The target, a cytochrome c domain-containing protein from Pseudomonadota, has the sequence: MRNLIRMLNLLAVAALAIPTTAQSGNPARGEYMLAAAGCIACHTVPEGGAFLAGGRKLKTDFGTFFTPNITPDLETGIGNWSEEDFVRALKEGKAPDGSRYYPTFPYTSYTRMTRRDMLDLKAYLDEVPAVNNPVPKHDLHFPFGIRASMVGWQMMFFDDAPFEPDPDRSKTWNRGAYLVNGPGHCGECHTPRNILGAIDSDRPLSGNTSGPGGAPVPNITRGPGGIRDWNEDDIVSALEIGLLPDGDFVGGAMTDVIEQSTGKLTVDDLQAIAKYLSSLPPLDSAR

The starting design, a 93-residue minibinder, has the sequence: MREEFVRELEELFRRKGLNERFIPAGVRFYERVQANGGKLTDEMIDELINDLVAEALKDNVGEDARRALKAFVAFVEENADKFGFDLESYFRR

Predicted starting complex, target first:
């Protein structure tokens, strides 16, 4: 009894001496989640940019955005962010200073991620080499520089409901649904948006005539102009290596997504995505 | 043209079972845009959203406001030429 009490006291002392918040997440799972969430493409400037150091220019209808430095640098990155600051950013679209992010940061999808996946991602980001890289301020159109505008936008258009598995669907199907609608945020590009920049929830994944850089983004439902004749292996091949059923290769912005995100996923997760996409109701392509 | 806009917006709201309390915000937005030669500005959109939020808070009917705004935006997109909304200039800026 005395030796057990001493062991329990030593374990309690050791637990108090170790910063328990540093072990809330698993960095190895976080590295996988970094790929699934597509962080690399947006936060790494192509051709010479430092890994996750930000500064990628995004030209939008609301002005020009520069992606933030998400390395653990204390001055220019997120090194001063708590785990709760990070979770709040992904789940609520809320910066540590209380300001609201524009939906160019896809928190409208990331809000569906589990807390565990968010903390695993944070744990990995804490291990990435710190890079001192100051990022230019956004060049936003007036009055969208006013934080109150984004509060109203979130109240009207942001649905922060968590992902809920469908008990009538397989684990594989539910994994695919999670990846597509949460970290993978496929609908942020593959769904039409209204003139206020909100996703049309009545036409999920039916394409978008004006995607990144103004380029059309294809319908990935089984409707006309979509993936009607694709089997699940065709979907896996397209996401893994960009190979289309006609023998051609995916082009445009989706090439970056394949190289930096979907091409790094396990075959099981790609098969899960394919199972979910194949189950979608057919919708006409966005016009 | 204002009278036709109001009539068609009322018909939309009736057809879709939308809360008619949000019609005045849509009409004010139309009047604001028409006073600006059909050109939308970020300020006008912000005013529309704020008007809807303020109205919804009076009786805690936020979901009704979200449904109304979604339908109103679609109505504007589908009828832009008819009612003189210059959407193209807004998205090319």

The site on the target combines a helical stretch, including S149, G152, M155, M156 and F157, with loops that carry H141, F142, N194, I195, L196, S201 and D202. The binder faces it with helices 3, 4 and 5 and its terminal residue. All structures and binding outcomes described here are inferred by computation, and none has been measured.

## Candidate 1: D46Q and V53Y

With D46Q and V53Y in helix 3, predicted affinity falls sharply. In the starting design, binder D46 hydrogen-bonds to target S149, and binder V53 rests against target M155 and M156. The candidate has no reliable pose. Tyrosine may crowd the methionines, but the two mutations cannot be separated.

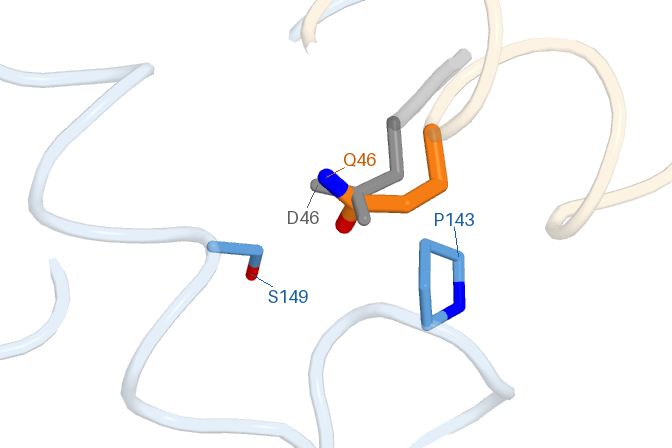
D46Q near target P143 and S149, with the old side chain gray, the new one orange and target residues blue. Each close-up shows one of several predicted models, with close polar atoms joined by dashes; the text goes by what most predictions agree on, which may be fewer bonds.

## Candidate 2: R93E

R93E, at the binder's terminus, gives a poorer predicted binder. The arginine lies against target H141 and hydrogen-bonds to it, whereas the glutamate variant cannot be placed with confidence. A shorter side chain of opposite charge probably fails to preserve that interaction.

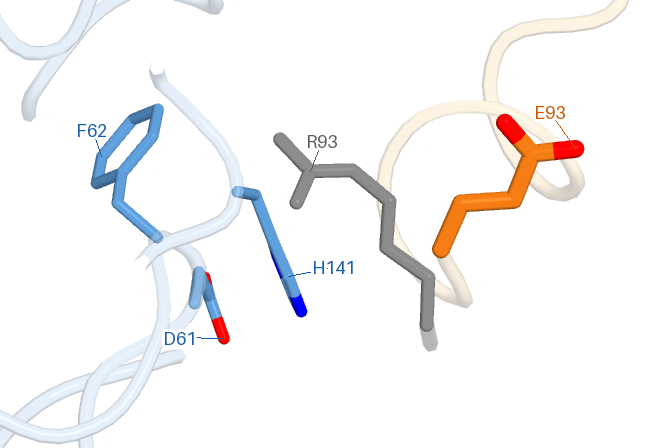
R93E with target D61, F62 and H141.

## Candidate 3: L69F

The helix 4 mutation L69F is strongly disfavored by the calculation. Binder L69 sits among target M156, F157 and L196, bridging helix and loop. No dependable complex emerges with phenylalanine, which suggests that the ring, although hydrophobic, is too large for this space.

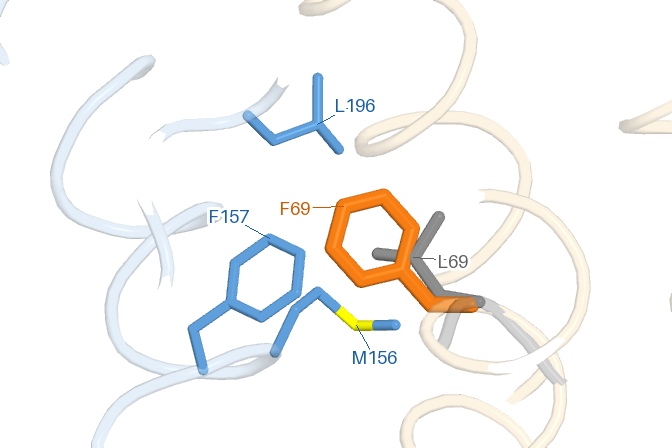
L69F laid onto the incumbent's pose, with target M156, F157 and L196.

## Candidate 4: V73F

One turn along helix 4, V73F lowers predicted affinity steeply. The valine nestles against target N194, I195 and L196, and its replacement leaves the binding geometry uncertain. The helix probably approaches this loop too closely to admit an aromatic ring.

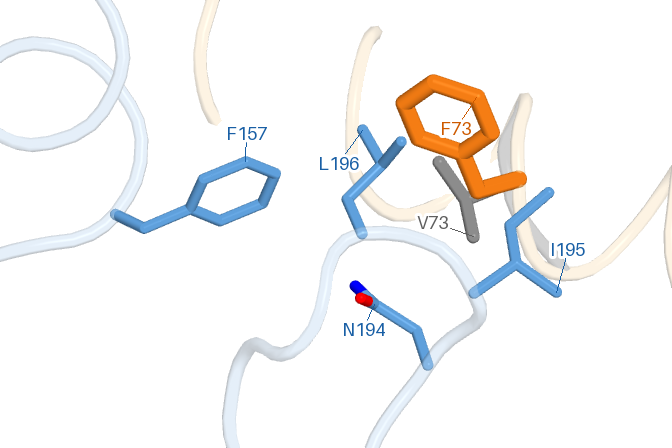
V73F superimposed on the incumbent's pose, with target F157, N194, I195 and L196.

## Candidate 5: L69V and L87Y

Combining L69V with L87Y in helix 5 leaves predicted affinity about the same. Binder V69 retains target M156 and F157 but loses L196, while binder Y87 meets target I195 as leucine does. Elsewhere, binder F29 and L48 reach target I195 and L196 respectively, and binder E77 comes near the similarly charged target D200. These gains and losses may cancel, and the starting design remains the incumbent.

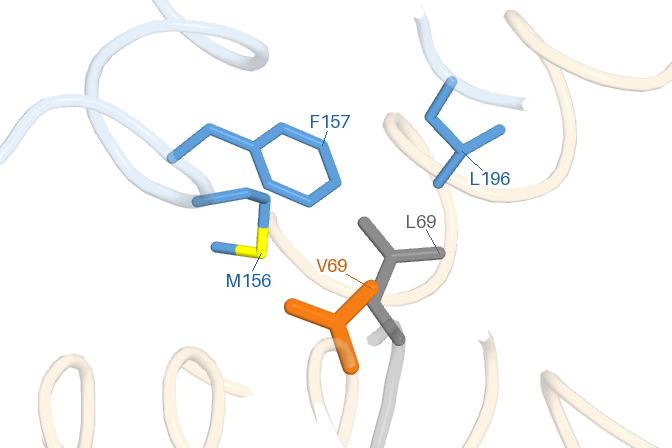
L69V with target M156, F157 and L196.

## Candidate 6: E77F

E77F in helix 4 makes a far poorer predicted binder. The glutamate lies along target N194 and I195 and hydrogen-bonds to the I195 backbone. A phenylalanine side chain cannot form that bond, which, along with its bulk, may explain the lack of a convincing pose.

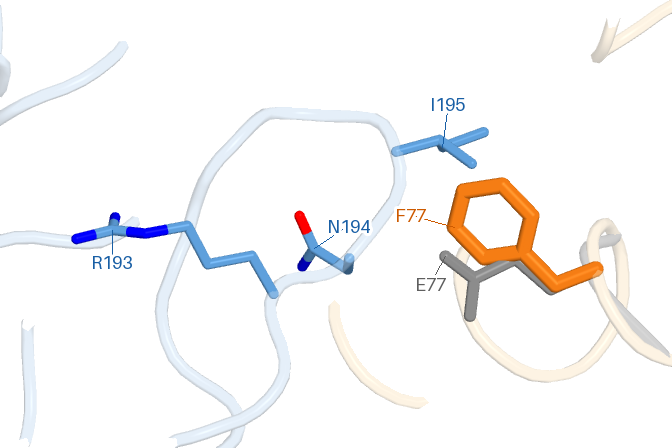
E77F laid onto the incumbent's pose, with target R193, N194 and I195.

## Candidate 7: I45L

Predicted affinity rises with I45L in helix 3, and this candidate becomes the incumbent. Both side chains contact target L196, but binder I49 now reaches it too. Moving the side-chain branch away from the backbone plausibly lets the helix settle more closely around the target leucine.

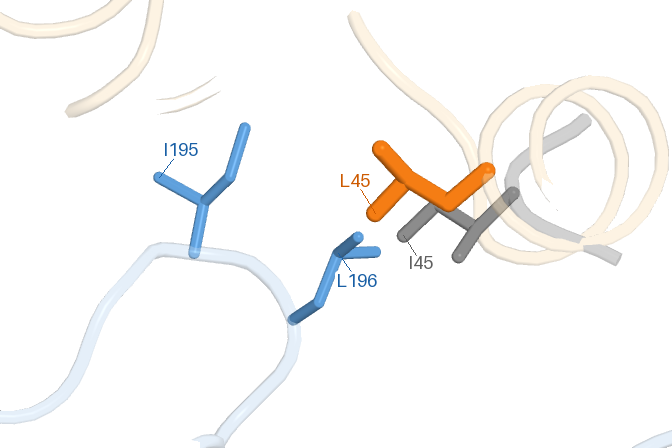
I45L with target I195 and L196.

## Candidate 8: V76Y and L87F

The pair V76Y and L87F, in helices 4 and 5, is heavily disfavored by the calculation. In the incumbent, binder V76 only grazes target I195, while binder L87 lies against it. The candidate's placement is unresolved. Since candidate 5 tolerates a ring at position 87, V76Y is the likelier cause, although it is not tested alone.

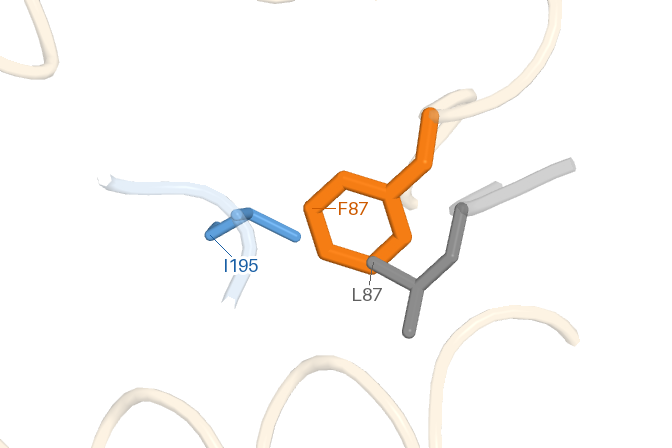
L87F with target I195.

## Candidate 9: A65G

A65G in helix 4 makes little difference to predicted affinity and is not retained. Removing the methyl group nearly abolishes this position's contact with target M156, while binder L45, D46 and I49 gain contact with target F142, perhaps in compensation.

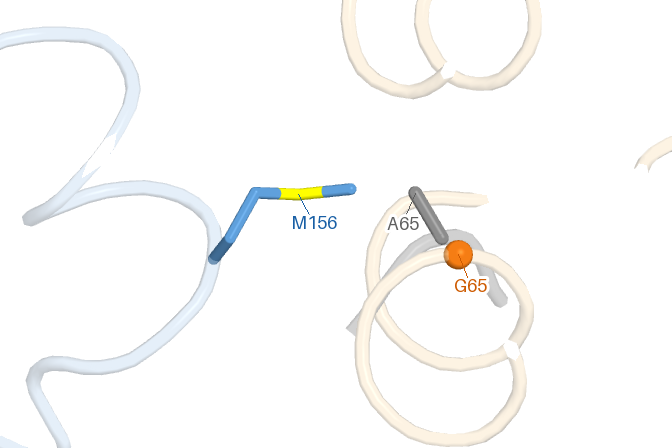
A65G with target M156.

## Candidate 10: R66Y and E77L

When helix 4 carries R66Y and E77L, predicted affinity falls far below the incumbent's. Binder R66 hydrogen-bonds to the backbone of target M155 and leans on M156, while binder E77 bonds to the backbone of target I195. The candidate yields no trustworthy pose, possibly because both polar anchors are replaced.

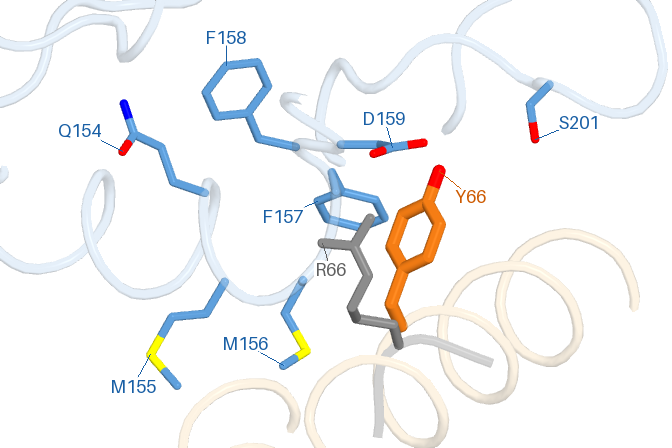
R66Y with target Q154 through D159 and S201.

## Candidate 11: D46A and G62L

Together, D46A and G62L produce a better predicted binder, and both join I45L in the incumbent. Binder position 46 exchanges its hydrogen bond to target S149 for nonpolar contact with target F142. In helix 4, binder L62 reaches target M155, where glycine has no consistent partner. Both mutations plausibly bury more hydrophobic surface, but neither can be credited alone.

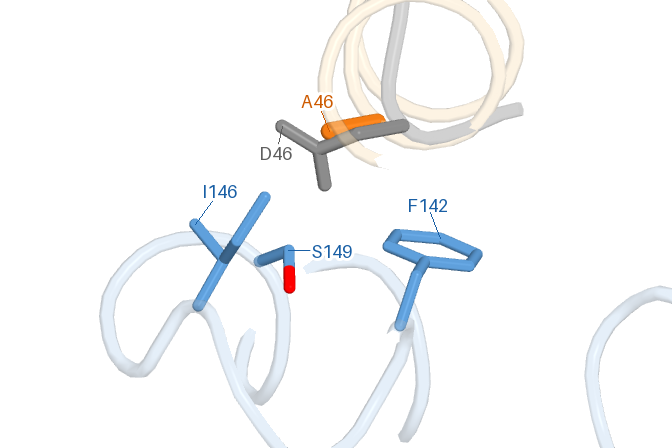
D46A with target F142, I146 and S149.

## Candidate 12: A46Y and R66Y

A46Y with R66Y brings a large fall in predicted affinity. The mutations replace an alanine lying against target F142 and an arginine bonded to the backbone of target M155, and no reliable complex results. R66Y is shared with candidate 10, which casts suspicion on it, although crowding at binder position 46 could also be responsible.

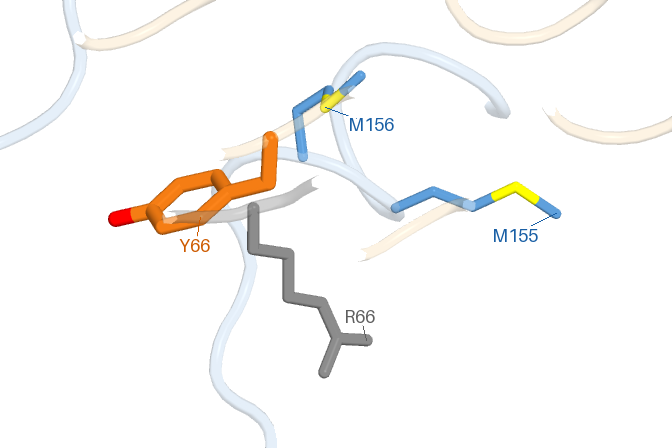
R66Y with target M155 and M156.

## Candidate 13: Y90F

Y90F in helix 5 is neither favored nor disfavored appreciably, so the incumbent stands. The tyrosine only brushes target F142 and I195, and the phenylalanine brushes I195 alone. The hydroxyl appears to matter little at this peripheral position.

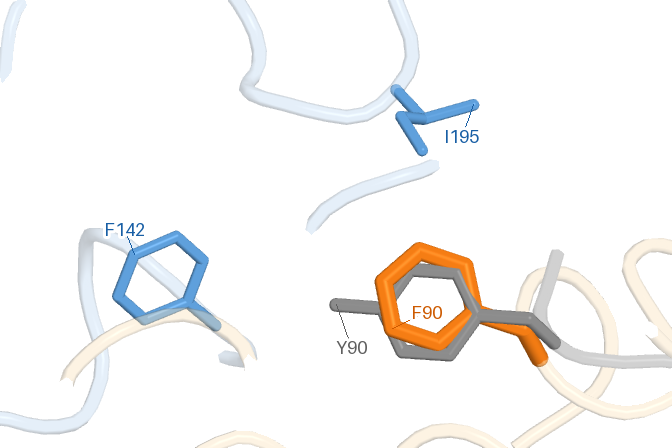
Y90F with target F142 and I195.

## Candidate 14: L52F

The helix 3 mutation L52F is favored by the calculation and is kept. Phenylalanine makes only marginal contact with target M156, less than leucine does, so its own contacts do not explain the gain. Binder L62 now also reaches target M156, suggesting an indirect effect through repacking.

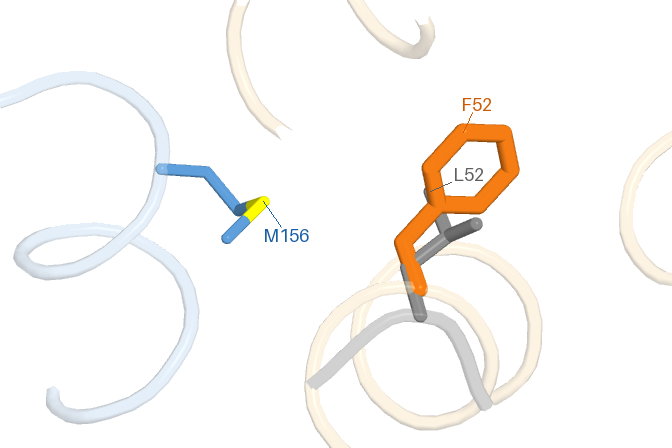
L52F with target M156.

## The resulting design

The best design overall carries I45L, D46A, L52F and G62L, and is a far better predicted binder than the start, with a confidently modelled interface.

Its sequence is: MREEFVRELEELFRRKGLNERFIPAGVRFYERVQANGGKLTDEMLAELINDFVAEALKDNVLEDARRALKAFVAFVEENADKFGFDLESYFRR

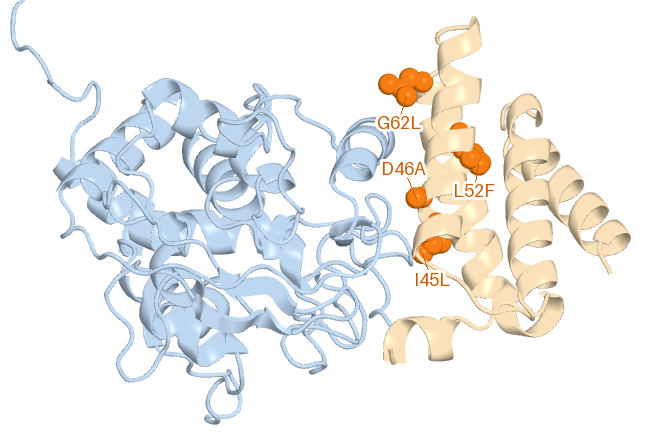
The whole final complex, with the target pale blue, the binder pale orange and side chains that differ from the start as orange spheres.

The predictions favor a closely fitted, largely aliphatic binder face. Binder L45, A46 and I49 together cover target F142 and L196, while binder V53 and L62 cover target M155 and M156. Binder L69 and V73 fill the center, and L87 and F91 flank target I195. Phenylalanine is preferred at binder position 52, where direct contact is slight.

Around this core, the calculation favors designs that retain polar anchors: binder R66 and E77 for the target backbone, and binder R93 for target H141. Binder K70 also pairs with target S201 and D202, although it is never varied. The changes to avoid, on these predictions, are phenylalanine at binder positions 69, 73 and 77 and charge reversal at 93. Tyrosine at 46, 53, 66 or 76 is also suspect, though the evidence there comes only from paired mutations.